A tryptophan on one of the target's helices was the landmark of this site, with the long third helix of a 79-residue minibinder lying against it. The target was an HxlR-type helix-turn-helix domain protein from Pseudomonadota. All structures here were computer models, and every effect on binding was predicted from them rather than measured.

Target: MEPLLKFLAQEWMSHIIWALGQNNALRFAEIRRALPGSISARVLSARLKSLEGKGFVIRCDLSENVRHVEYSLTAEGQALDAELRRSEAFSHARYGQVLARSAGE

Starting binder: PSKEERGFIELGEAIKALLKEVPPELSEMGKLLEEQIEKHYKKYKSLPEKHKEQYGKVSLMLLAYIYGFLAEKVEEARQ

The two are predicted to dock like this:
Amino acid sequence: MEPLLKFLAQEWMSHIIWALGQNNALRFAEIRRALPGSISARVLSARLKSLEGKGFVIRCDLSENVRHVEYSLTAEGQALDAELRRSEAFSHARYGQVLARSAGE
Amino acid sequence: PSKEERGFIELGEAIKALLKEVPPELSEMGKLLEEQIEKHYKKYKSLPEKHKEQYGKVSLMLLAYIYGFLAEKVEEARQ
């Protein structure tokens, strides 16, 4: 669990998972446009390779006469995306309680 | 401040408080989370307004999830 969370905490990882979770499949340029802000092609490529190596992303090379590569979430990637969405409100309540206790100190 | 900005501030203070109670085996992860909260908040503040809401929402989703994991482990250690 710890190594996975450290991996996911890297910049853009959650955003890429979120973008792919909103869509069935995206091409590289479409992912870049879906992200909130600028990500270099070099960084996005490295992040996608890492996500593929960890089993969260599938790279589908559908190229024939022209280059056509799509990216999508694996079952594990979809489960992670769903877990993050489900836990958002729960985690907000939890750290709100911690802050209330700290303010009381 | 926006909902997202308040979220970063609150989460940043929450992790500082939590670190006082984190068991030694999770200390590195707790410090890493604190650093990542600060890095994401800095990026959030630097973004054009059109990107802030989405960036903040998605960033906070992951960071709060990791915080929740750590908070559960701290609670388990207290029992």

Each mutant carried one change to the binder and was compared with the current lead, initially the starting design.

## V58→L

Binder V58, on helix 3, rested against target S14, H15 and W18. With leucine, predicted binding weakened sharply. The model could not place the mutant reliably, perhaps because this niche had no room for a longer side chain.

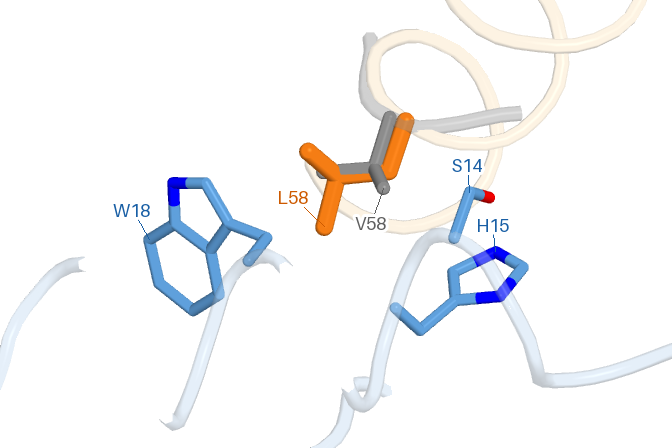
V58→L beside target S14, H15 and W18, with the old side chain gray, the new one orange and target residues blue. Each close-up shows one of several predicted models, with close polar atoms joined by dashes; a bond that most other predictions lack is treated as absent in the text.

## I66→N

Further along helix 3, I66 touched target L5. I'd call asparagine a heavy predicted loser. No dependable complex emerged; a polar amide was presumably a poor partner for leucine.

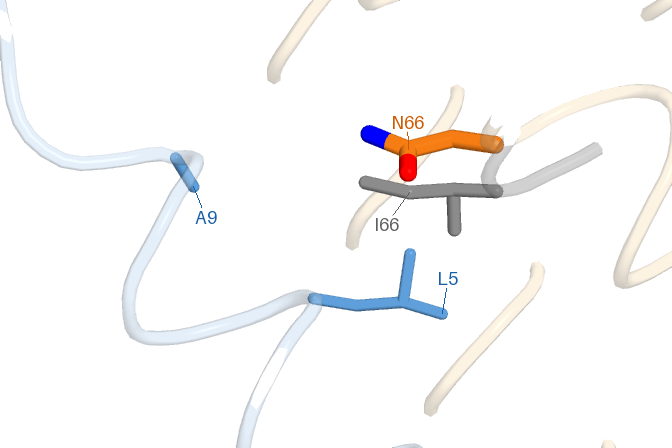
I66→N with target L5 and A9.

## Y65→H

The neighboring binder residue, Y65, spanned target L5, E83, L84 and S87. Histidine shifted modelled binding unfavorably. It gained a hydrogen bond to S87 but no longer reached L5, suggesting that the larger ring's coverage was worth more.

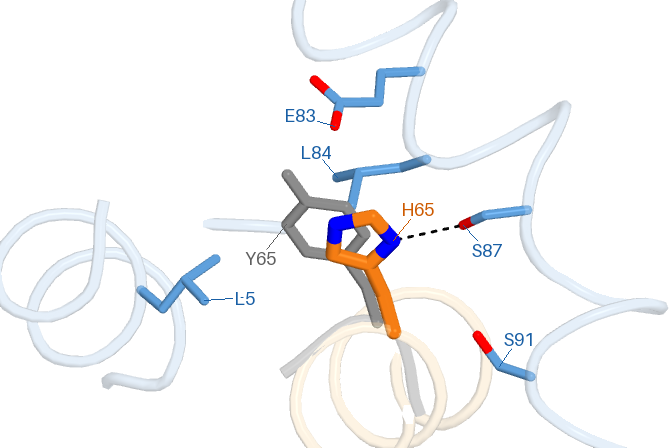
Y65→H among target L5, E83, L84, S87 and S91.

## H51→L

Early in helix 3, H51 lay against the target loop at P36 and G37. Leucine was computed to lower affinity greatly. With no trustworthy binding mode to inspect, I could only guess that a flat, polar ring suited this loop better.

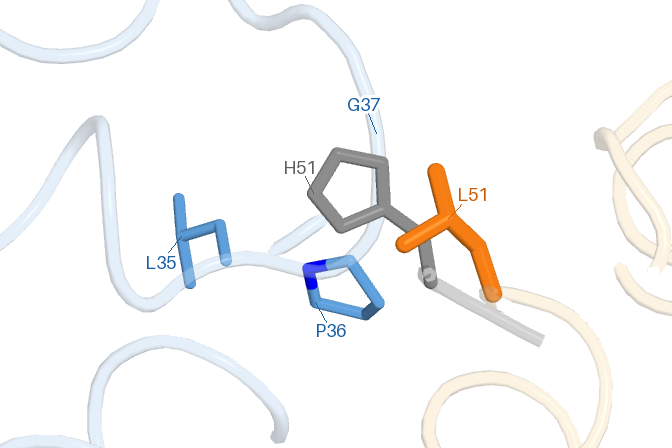
H51→L near target L35, P36 and G37.

## Y67→Q

Y67, also on helix 3, leaned on target Y95. Glutamine was predicted to impair binding. It found no lasting partner, and the backbone hydrogen bonds from binder A64 and G68 to target S91 and R94 disappeared. The ring had probably steadied this whole stretch.

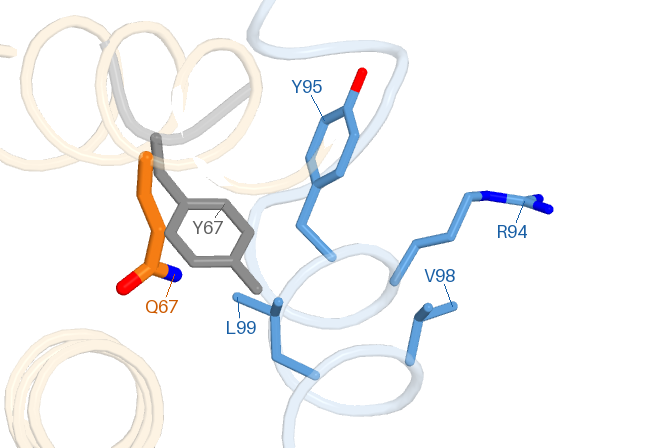
Y67→Q with target R94, Y95, V98 and L99.

## Y65→A

This change removed the ring that bridged target L5 and the E83–S87 stretch. The prediction was a loss in affinity. Alanine only grazed target L84, likely leaving the space underfilled.

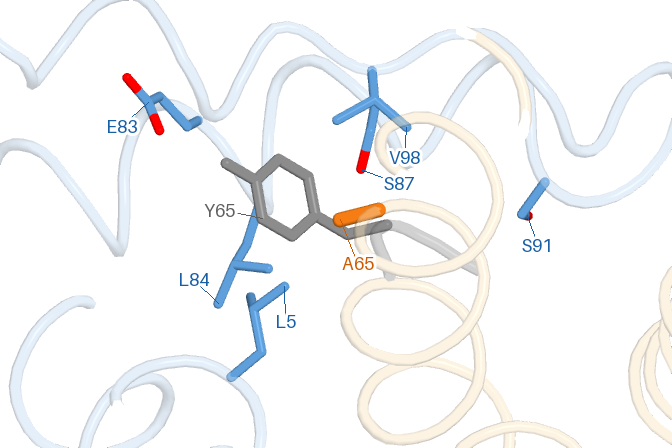
Y65→A amid target L5, E83, L84, S87, S91 and V98.

## Y55→L

Y55, on helix 3, contacted target H15 and P36. Modelled binding weakened with leucine. It kept H15 but missed P36, and binder S59 lost its hydrogen bond to H15. Despite some new contacts elsewhere, the broad ring seemed the better fit against proline.

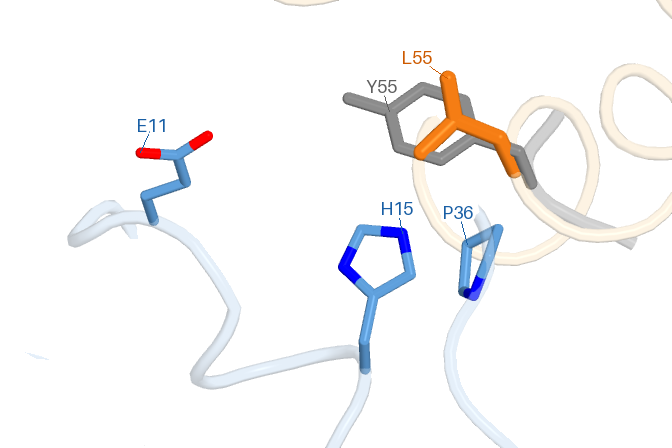
Y55→L beside target E11, H15 and P36.

## Q54→M

Binder Q54 sat against target W18 and P36 and hydrogen-bonded to the A34 backbone. I'd call methionine a predicted loser. It preserved the packing but not the hydrogen bond, which may have been part of the cost.

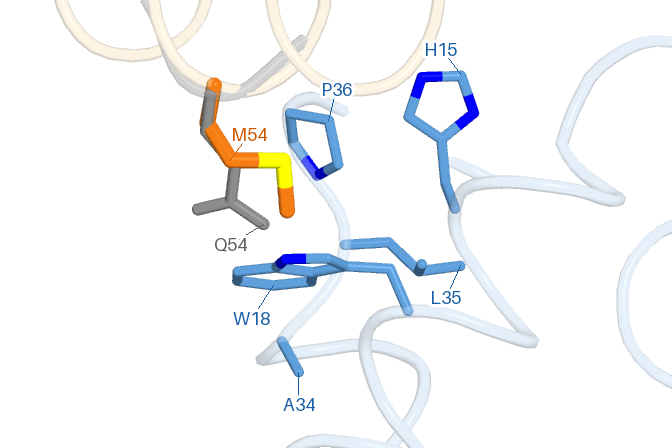
Q54→M with target H15, W18, A34, L35 and P36.

## Y65→S

Here a small polar residue replaced the tyrosine lying across target L5, E83, L84 and S87. Computed binding moved unfavorably. Serine hydrogen-bonded to the target backbone at L84 and E88 but, like histidine and alanine, gave up L5. Polar bonds apparently could not substitute for reach.

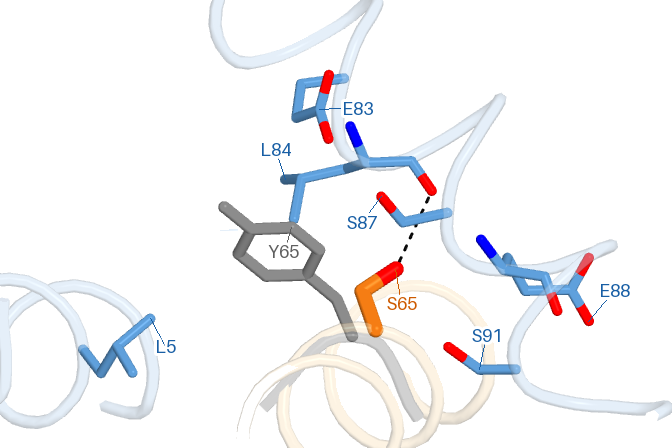
Y65→S among target L5, E83, L84, S87, E88 and S91.

## E13→V

On binder helix 1, E13 only brushed target L99. Valine was predicted to enhance affinity. It settled against L99, plausibly a better match for that greasy side chain than a carboxylate. This mutant became the current lead.

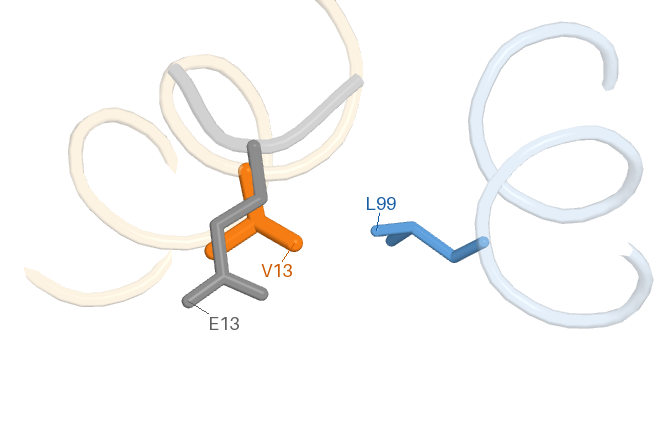
E13→V next to target L99.

## Q54→K

In the V13 lead, Q54 still contacted target W18, P36 and the A34 backbone. Lysine impaired modelled binding. Yet it retained all of these, hydrogen bond included, so the contacts did not explain the result, and that bond alone could not account for the preference for glutamine.

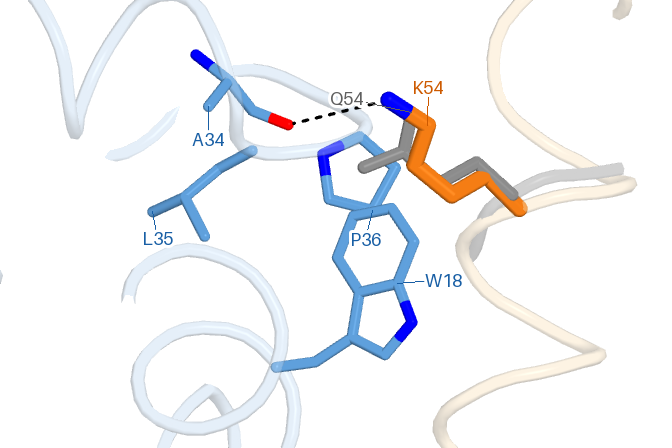
Q54→K with target W18, A34, L35 and P36.

## Y67→F

Binder Y67 now touched target V98 as well as Y95. Removing its hydroxyl gave a large predicted gain in affinity. Phenylalanine added target R94, while binder E10 hydrogen-bonded to target H92 and binder L18 reached V98, though some contacts elsewhere lapsed. Taken with the glutamine result, this suggested a patch that preferred a wholly nonpolar ring. F67 joined V13 in the current lead.

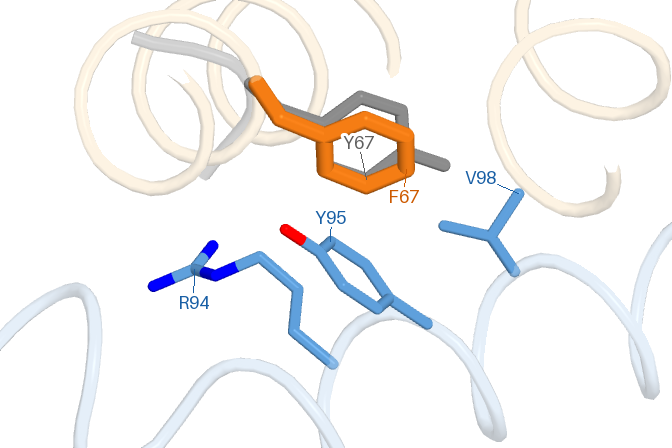
Y67→F against target R94, Y95 and V98.

## Q54→L

This change put a branched hydrocarbon where glutamine met target W18, P36 and the A34 backbone. Predicted binding weakened. Leucine kept the packing and lost the hydrogen bond. With methionine and lysine in mind, I suspected that the neutral amide itself fitted best.

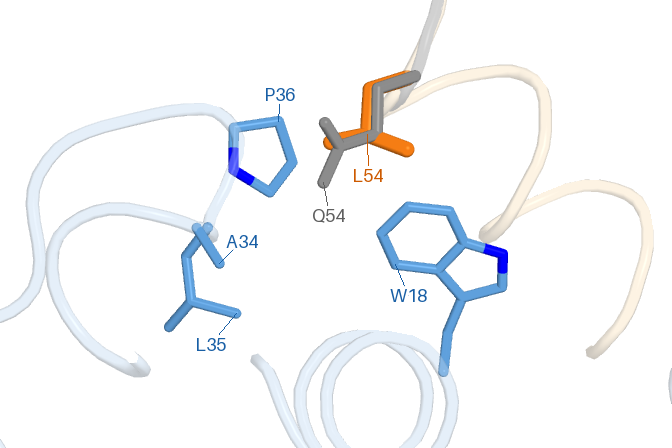
Q54→L beside target W18, A34, L35 and P36.

## E75→I

Late in helix 3, E75 formed a salt bridge with target R101. I'd call isoleucine a major predicted loser. It merely skimmed target V98 and R101, and binder E10, V13 and E21 lost contacts with that same target helix. The charge pair had probably anchored this end of the interface.

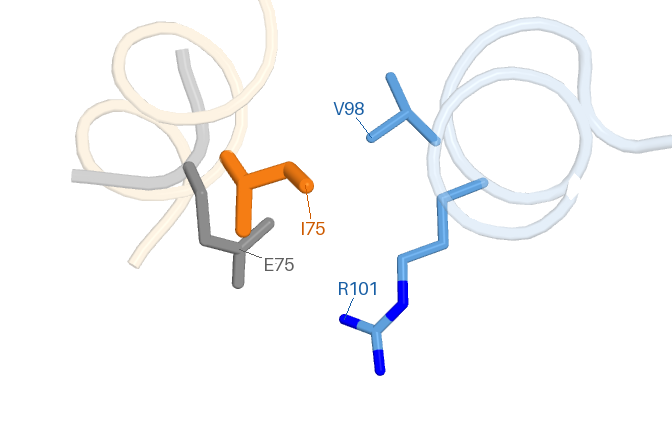
E75→I near target V98 and R101.

## H40→R

H40, on binder helix 2, had no consistent contact with the target. Arginine shifted modelled binding favorably. Its longer side chain hydrogen-bonded to the backbone of target A9, which seemingly outweighed a lost salt bridge between binder E72 and target R94. R40 was carried forward with V13 and F67.

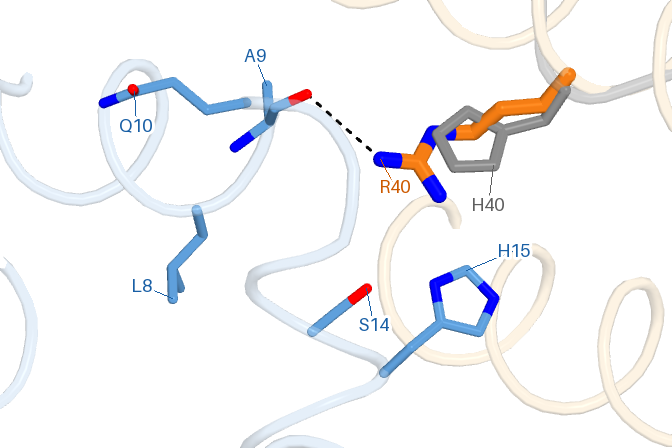
H40→R with target L8, A9, Q10, S14 and H15.

## L47→H

L47, in the binder loop before helix 3, made only glancing contact with target P36. Histidine was computed to lower affinity severely. No convincing complex formed. So light a contact hardly explained that; the leucine may have supported the binder's own loop.

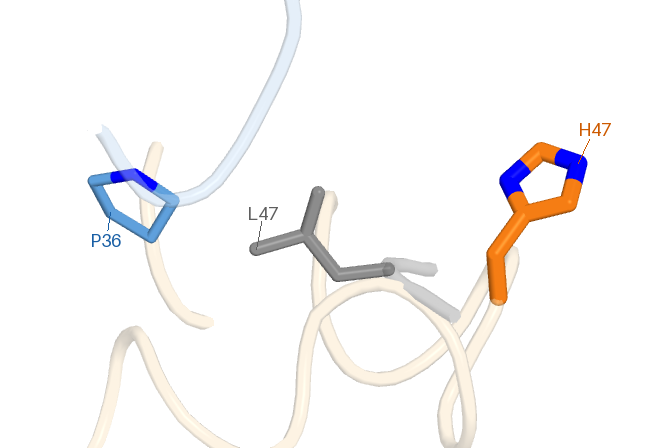
L47→H near target P36, with the mutant laid onto the earlier design's pose.

## L62→V

In the middle of helix 3, L62 nestled against target L8 and S14. Valine was predicted to impair binding. Its partners were unchanged, leaving the cause uncertain, though a shorter side chain might have filled the space less well.

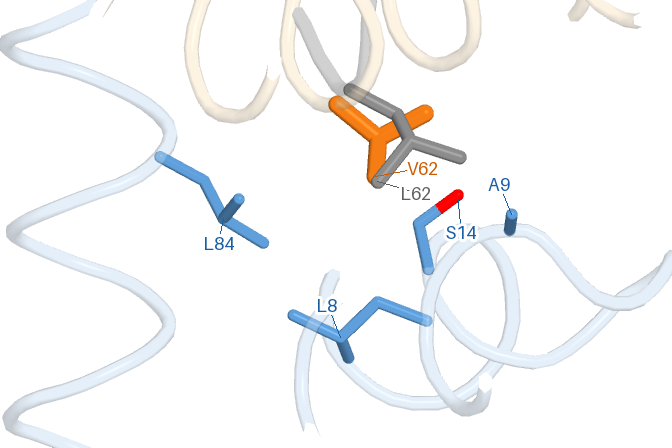
L62→V among target L8, A9, S14 and L84.

## What the target favored

The best design combined E13→V, Y67→F and H40→R. It was predicted to bind far better than the start, with a confidently modelled interface, although the contact between V13 and target L99 was no longer evident.

Final binder: PSKEERGFIELGVAIKALLKEVPPELSEMGKLLEEQIEKRYKKYKSLPEKHKEQYGKVSLMLLAYIFGFLAEKVEEARQ

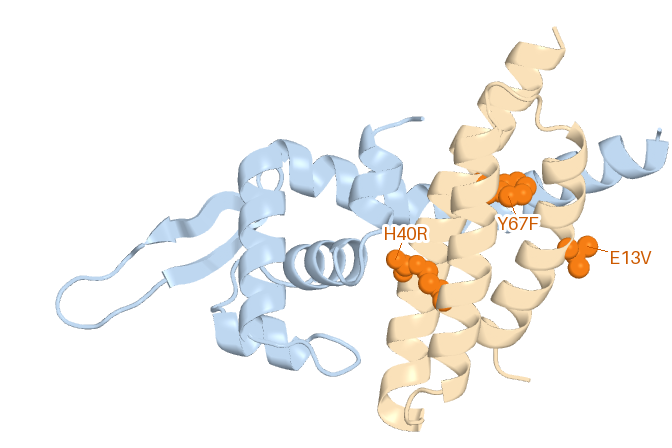
The final complex, with the target pale blue, the binder pale orange and side chains differing from the start as orange spheres.

The predictions favored an interface carried by binder helix 3, with closely fitted side chains: valine at 58 against target W18, leucine at 62 by L8, and isoleucine at 66 on L5. They favored rings at binder H51 and Y55 beside the target's P36 loop, tyrosine at 65 to bridge target L5 and L84, and phenylalanine at 67 against Y95 and V98. Polar groups earned their places at the edges, with binder Q54 meeting the target's A34 backbone, R40 the A9 backbone, and E75 the charge of R101. Valine was preferred to glutamate at binder position 13, and leucine to histidine at 47.

The changes to avoid, by these predictions, were enlarging V58, shortening L62, shrinking Y55 or Y65, making positions 66 or 67 polar, and trading H51, Q54 or E75 for hydrophobic side chains.